Antibody variants against a bacterial acyl carrier protein

The target is a bacterial acyl carrier protein: MTPQDIREEILDILSDIAPDDDLSELQDDKSFREQMELDSMDFLDIVMELRKRHRIQIPEEDYPNLASMNSTVEYLEPRMKDIQKV

The starting antibody Fv, numbered sequentially along each chain: VH: EVQLVESGGGLVKPGGSLRLSCAASGFTFSAAIMHWVRQTPEKRLEWVATILLFFGDTYFPDSVKGRFTISRDNAKNSLYLQMNSLRAEDTAVYYCAREIITEGDDPALLMDVWGQGTTVTVSS VL: DIVMTQTPLSLSVTPGQPASISCKSSQRIVNRSGLTRLNWYLQKPGQSPQLLIYYASNRYSGVPDRFSGSGSGTDFTLKISRVEAEDVGVYYCMQDFKRQYTFGGGTKVEIK

Modelled complex:
Amino acid sequence: MTPQDIREEILDILSDIAPDDDLSELQDDKSFREQMELDSMDFLDIVMELRKRHRIQIPEEDYPNLASMNSTVEYLEPRMKDIQKV
Amino acid sequence: EVQLVESGGGLVKPGGSLRLSCAASGFTFSAAIMHWVRQTPEKRLEWVATILLFFGDTYFPDSVKGRFTISRDNAKNSLYLQMNSLRAEDTAVYYCAREIITEGDDPALLMDVWGQGTTVTVSS
Amino acid sequence: DIVMTQTPLSLSVTPGQPASISCKSSQRIVNRSGLTRLNWYLQKPGQSPQLLIYYASNRYSGVPDRFSGSGSGTDFTLKISRVEAEDVGVYYCMQDFKRQYTFGGGTKVEIK
């Protein structure tokens, strides 16, 4: 998956987790928490969906990398480069 | 071997305070959501507090909100419950419990391991 | 709050016979992914609760296959196909939908 494909995948997951939030104005360089009413359980939902959809294992020490769209895409890019968007 | 060990229970008068502790071992404590659940003398189970990982968000039912606080020290693998303005209805066995993501390709977030409990008695 | 109602309050079972426990929620506890947020716990005498079933029907690791869960929406059932002596205790359903945690009142299972 390309960085843009990864971004779209994360937006799809976020729309399931926070269906009432307007993701069209999401700023990629700001934390999700600054822009959305997310808690750590919502971030664990992202971790679980990535494992379910793509078998991506995210170690617990790496969870802070999922704080913003930019950091999430940067973290996932080397781990998803050979994965096809479904 | 995953272990959770509660301590700090005892007898206290109504209006008093107690601090419970839970020592965790055998898992990555900082990756777990932690809870306190109490069991009344009538054997009812009641959730009383949650603390999330990362940001320290906390949640409480209305029955204890404003009277109880929950905290964690990830460096010490320890969970705490501060109970203030105690009432007779707070009499219970207090369990700590972890909620963690399961292994494998179809993960679940489960409250799977509970401690053995510590008894709190609120009586005149 | 979501109220969980268990029936019966107690159950006396001859060893080797089946047992069935009902749990009803006051509202649907199915998330957007279609996962039913219903769990079953067993508290054996003198012990803390142990997880048996999650997502209404999935057995937790190490739980014998004589335990099965079923149901969706608001009506749930735990079945023990052949009750054994180690199955004695109090069974609780619990919902964890939307970061709320409520338990049923419990069902005491005894051997006759």

All structures and binding changes here are computed predictions, not laboratory measurements.

Is serine in place of light-chain Arg99 expected to raise affinity or lower it? Neither, so the start remains the running best. Arginine forms salt bridges with the target's Asp39 and Asp42, while serine keeps only the contact with Met41. Those charge pairs appear dispensable here.

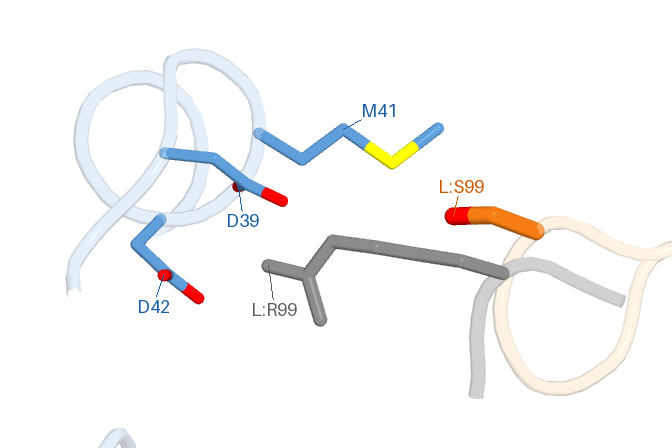
Serine (orange) in place of light-chain Arg99 (gray), with target Asp39, Met41 and Asp42 in blue. Dashes in these pictures mark polar contacts in a single prediction; the text follows the consensus of the predictions, so the two can differ.

Phenylalanine in place of light-chain Arg32: good or bad for binding? Good: predicted affinity rises, and this candidate becomes the running best. Arginine rests against target Pro19, whereas the ring lies against Asp16, Ile17, Asp45 and Glu49. Light-chain Ser33 also gains a hydrogen bond to target Glu49. Acidic as this patch is, a broad ring seems to fit it better than a positive charge.

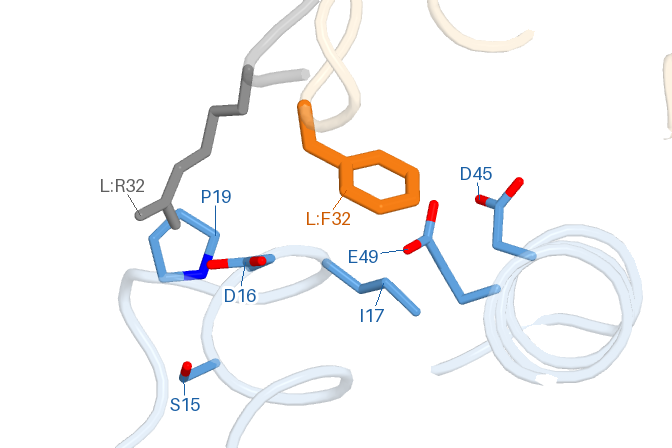
Phenylalanine in place of light-chain Arg32, with target Asp16, Ile17, Pro19, Asp45 and Glu49.

With isoleucine in place of heavy-chain Ala108, does binding go down? Yes, it is predicted to, and alanine stays. Either residue only grazes target Met48, but heavy-chain Ile101 now loses target Val47, and heavy-chain Leu109 loses Leu44. The extra bulk may unsettle the loop's hydrophobic packing.

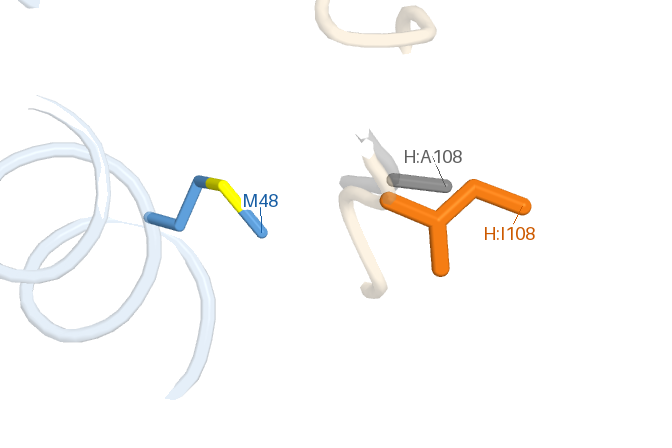
Isoleucine in place of heavy-chain Ala108, with target Met48.

Is isoleucine in place of light-chain Arg99 a help, a hindrance or neither? A predicted hindrance, so the swap is dropped. Both salt bridges vanish, target Met41 is scarcely reached, and heavy-chain Leu53 loses its backbone hydrogen bond to target Ser40. Since serine is tolerated, the trouble may be a greasy side chain beside two aspartates.

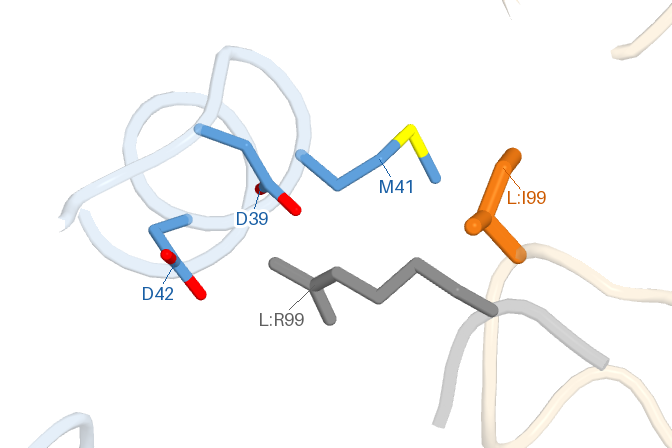
Isoleucine in place of light-chain Arg99, with target Asp39, Met41 and Asp42.

Does the candidate with glutamate in place of heavy-chain Pro107 hold the target more tightly? No, its modelled grip loosens greatly, and proline stays. Proline sits against target Met48 and Arg51. Glutamate forms a salt bridge with Arg51 but gives up Met48, while heavy-chain Ile101 loses target Leu44 and Val47, and heavy-chain Thr102 loses its backbone bond to Arg51. Proline's rigid ring probably shapes this CDR-H3 loop.

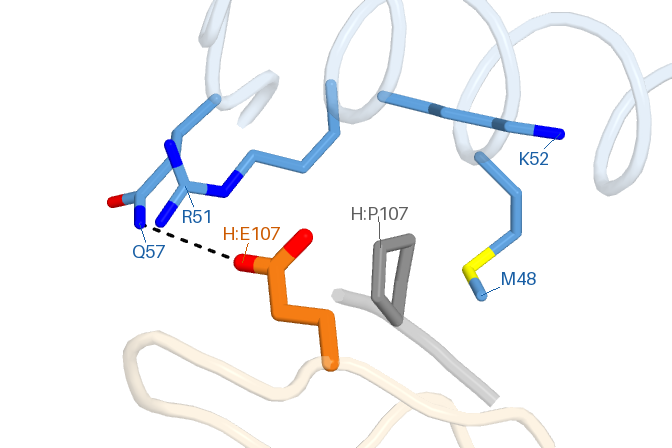
Glutamate in place of heavy-chain Pro107, with target Met48, Arg51 and Lys52.

What is the verdict on proline in place of heavy-chain Phe54? No real change in predicted binding, so the running best stands. Contact shifts from target Tyr63 to Ser40 and Phe43. Heavy-chain Phe55 gains a backbone hydrogen bond to target Ser40, but heavy-chain Ile33, Leu52 and Leu53 lose some packing, apparently an even trade.

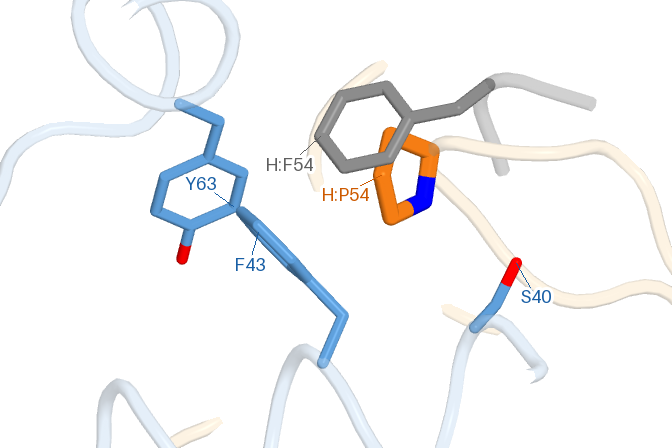
Proline in place of heavy-chain Phe54, with target Ser40, Phe43 and Tyr63.

Should we expect phenylalanine in place of light-chain Arg99 to enhance affinity or reduce it? It is expected to reduce it sharply, and arginine stays. The ring touches target Met41 but cannot pair with Asp39 or Asp42, and light-chain Phe32 slips off target Glu49. Again, a hydrophobic residue seems ill suited beside these aspartates.

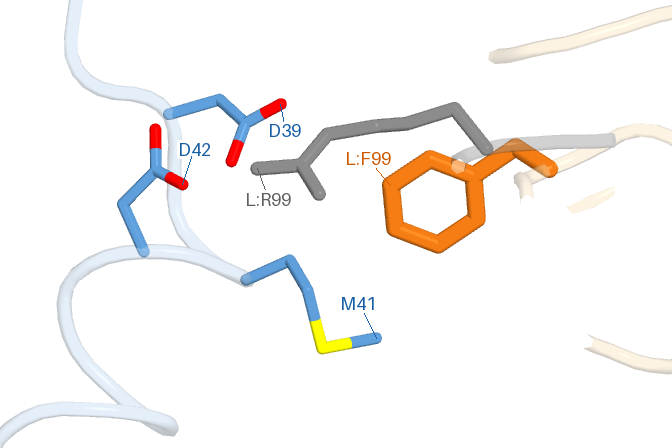
Phenylalanine in place of light-chain Arg99, with target Asp39, Met41 and Asp42.

Alanine in place of heavy-chain Leu52: a good move or a bad one? A good one: computed affinity rises, giving a new running best. Leucine leans on target Asp39 and Ser40, while alanine merely brushes Ser40. Yet heavy-chain Phe54 now reaches target Ser40, Phe43 and Leu44. Trimming one residue may let its neighbor settle in, outweighing losses such as the salt bridge from heavy-chain Asp57 to target Arg33.

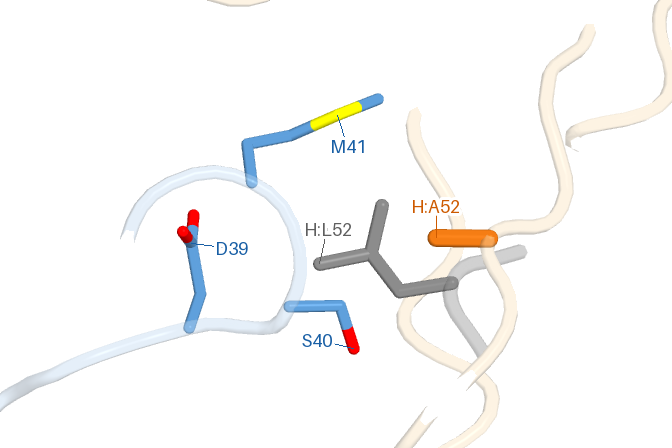
Alanine in place of heavy-chain Leu52, with target Asp39, Ser40 and Met41.

Does binding fall with threonine in place of heavy-chain Gly56? Yes, predicted binding falls, so glycine is kept. Glycine skims target Ser40, and threonine makes no lasting contact. Although the salt bridge to target Arg33 returns, heavy-chain Phe54 loses target Leu44 and heavy-chain Phe55 loses its backbone bond to Ser40. This CDR-H2 loop may need glycine's backbone freedom.

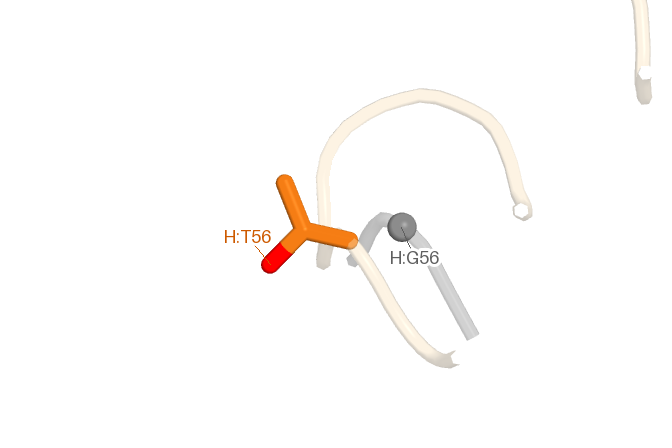
Threonine in place of heavy-chain Gly56, with no target residue near enough to draw.

Do tyrosine in place of heavy-chain Ala52 and glutamine in place of heavy-chain Phe54 together help or hinder? They are predicted to hinder, and neither is kept. Tyrosine reaches target Ser40, Met41 and Leu44, well beyond alanine's light touch. Glutamine keeps only target Phe43, giving up Ser40, Leu44 and Tyr63. Crowding or lost hydrophobic packing could be responsible, but neither swap can be singled out.

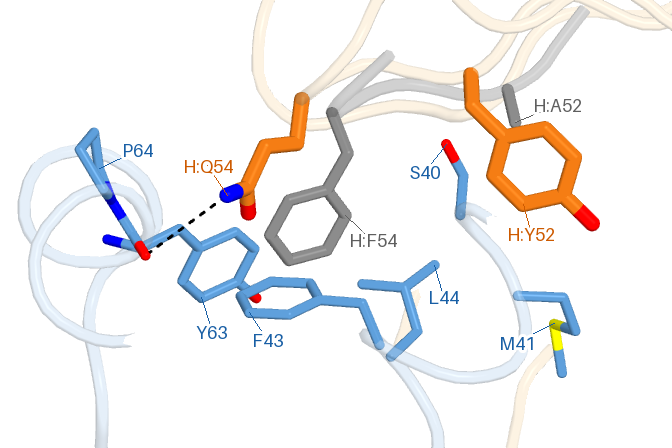
Tyrosine and glutamine in place of heavy-chain Ala52 and Phe54, with target Ser40, Met41, Phe43, Leu44 and Tyr63.

Does asparagine in place of light-chain Arg99 tighten the hold? Seemingly not: the modelled grip stays similar, and the running best is unchanged. A hydrogen bond to target Asp39 replaces the salt bridges and the Met41 contact. Taken with serine, isoleucine and phenylalanine, this suggests that polarity matters more here than charge.

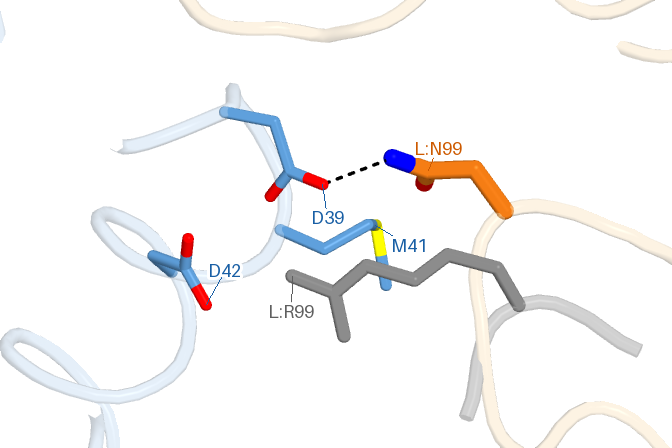
Asparagine in place of light-chain Arg99, with target Asp39, Met41 and Asp42.

How should we judge tryptophan in place of heavy-chain Thr102? Predicted binding is indifferent, so threonine stays. Its backbone hydrogen bond to target Arg51 disappears in this candidate, and tryptophan finds no stable partner. Heavy-chain Glu103 gains a salt bridge to that same arginine, which may compensate.

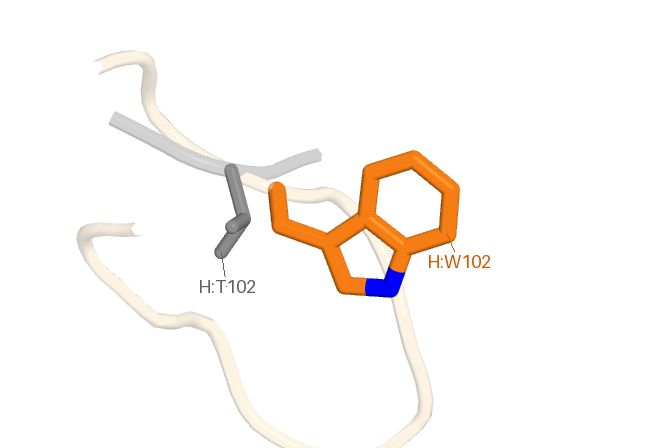
Tryptophan in place of heavy-chain Thr102, with no target residue near enough to draw.

Is asparagine in place of heavy-chain Asp105 likely to strengthen affinity or weaken it? It is expected to do neither, and aspartate remains. Both lie against target Arg55 and nothing else changes, so the negative charge seems to add little.

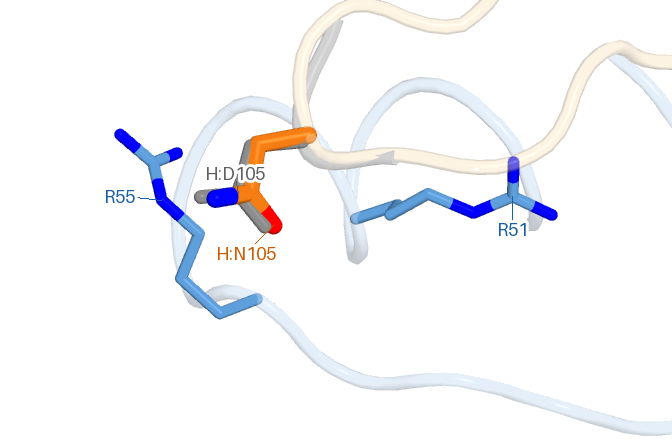
Asparagine in place of heavy-chain Asp105, with target Arg51 and Arg55.

Arginine in place of light-chain Ser33: good or bad for binding? Bad: predicted binding drops, and serine stays. Serine hydrogen-bonds to target Glu49 and Lys52. Arginine forms a salt bridge with Glu49 but loses Lys52, and light-chain Phe32 comes away from Glu49. Even with heavy-chain Asp106 now pairing with target Lys52, the new charge pairs apparently cannot replace serine's close fit.

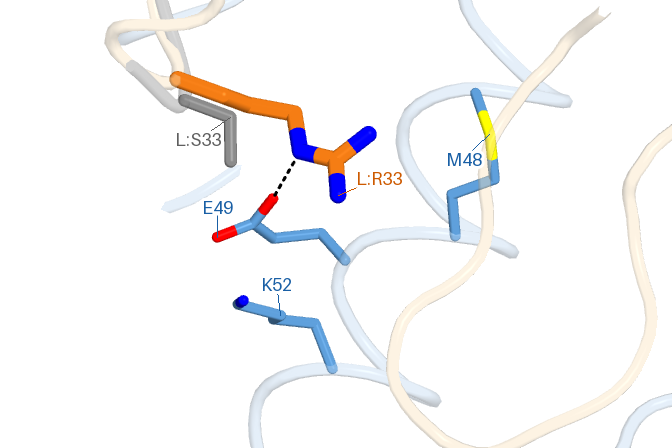
Arginine in place of light-chain Ser33, with target Met48, Glu49 and Lys52.

Are isoleucine in place of heavy-chain Leu53 and proline in place of heavy-chain Phe54 a help, a hindrance or neither? A predicted help, and the pair joins the running best. Residue 53 moves from target Tyr63 to Leu44, while proline keeps Ser40, Phe43 and Tyr63 and releases Leu44. They seem to share out this largely hydrophobic patch. Proline alone is neutral in the earlier candidate, but that one still has heavy-chain Leu52, so the credit stays with the pair.

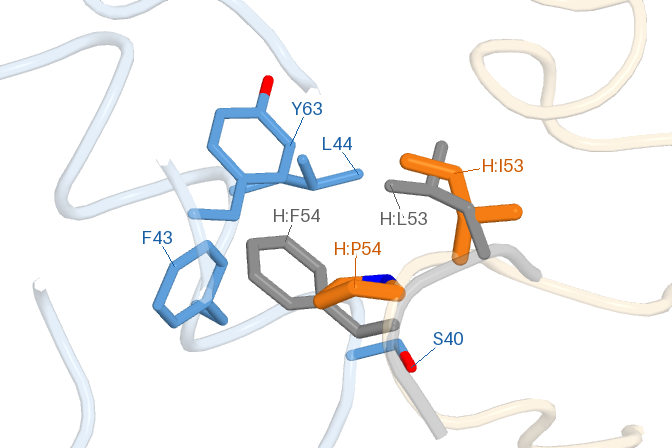
Isoleucine and proline in place of heavy-chain Leu53 and Phe54, with target Ser40, Phe43, Leu44 and Tyr63.

Does the candidate with serine in place of heavy-chain Asp105 grip more tightly? Seemingly not: its predicted hold is similar, and aspartate is kept. In the running best, aspartate forms a salt bridge with target Arg55, whereas serine only brushes Arg51, Lys52 and Arg55. As with asparagine, the charge looks optional.

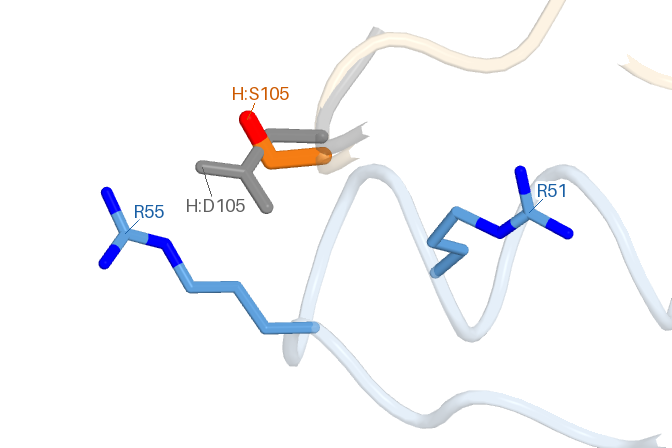
Serine in place of heavy-chain Asp105, with target Arg51 and Arg55.

The overall best carries light-chain Phe32 and heavy-chain Ala52, Ile53 and Pro54, and is predicted to bind far better than the start.

Its sequence: VH: EVQLVESGGGLVKPGGSLRLSCAASGFTFSAAIMHWVRQTPEKRLEWVATIAIPFGDTYFPDSVKGRFTISRDNAKNSLYLQMNSLRAEDTAVYYCAREIITEGDDPALLMDVWGQGTTVTVSS VL: DIVMTQTPLSLSVTPGQPASISCKSSQRIVNFSGLTRLNWYLQKPGQSPQLLIYYASNRYSGVPDRFSGSGSGTDFTLKISRVEAEDVGVYYCMQDFKRQYTFGGGTKVEIK

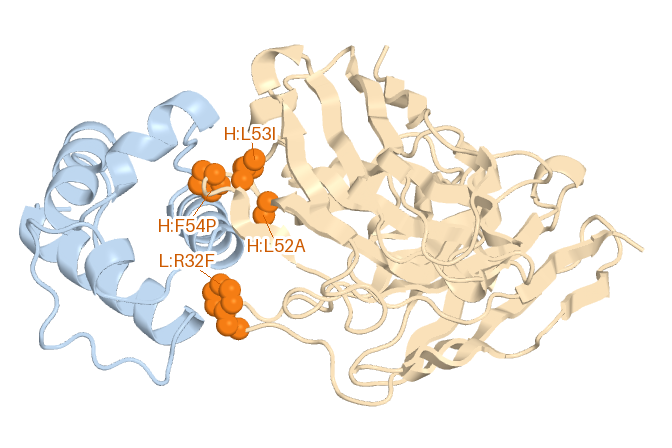
The final complex, with the target pale blue, the binder pale orange and side chains that differ from the start as orange spheres.

So what does this target want from a binder? On the light chain, the predictions favor an aromatic ring at 32 against target Ile17 and its acidic neighbors, a small hydrogen-bonding residue at 33 for target Glu49 and Lys52, and a polar residue at 99 beside target Asp39 and Asp42.

On the heavy chain, they favor a small residue at 52, isoleucine and proline together at 53 and 54 over target Phe43, Leu44 and Tyr63, and glycine at 56. Near target Met48 and Arg51, they favor keeping the binder's rigid Pro107 and small Ala108.

They argue against hydrophobic side chains at light-chain 99, added bulk at heavy-chain 56 or 108, and trading a snug fit for a new salt bridge.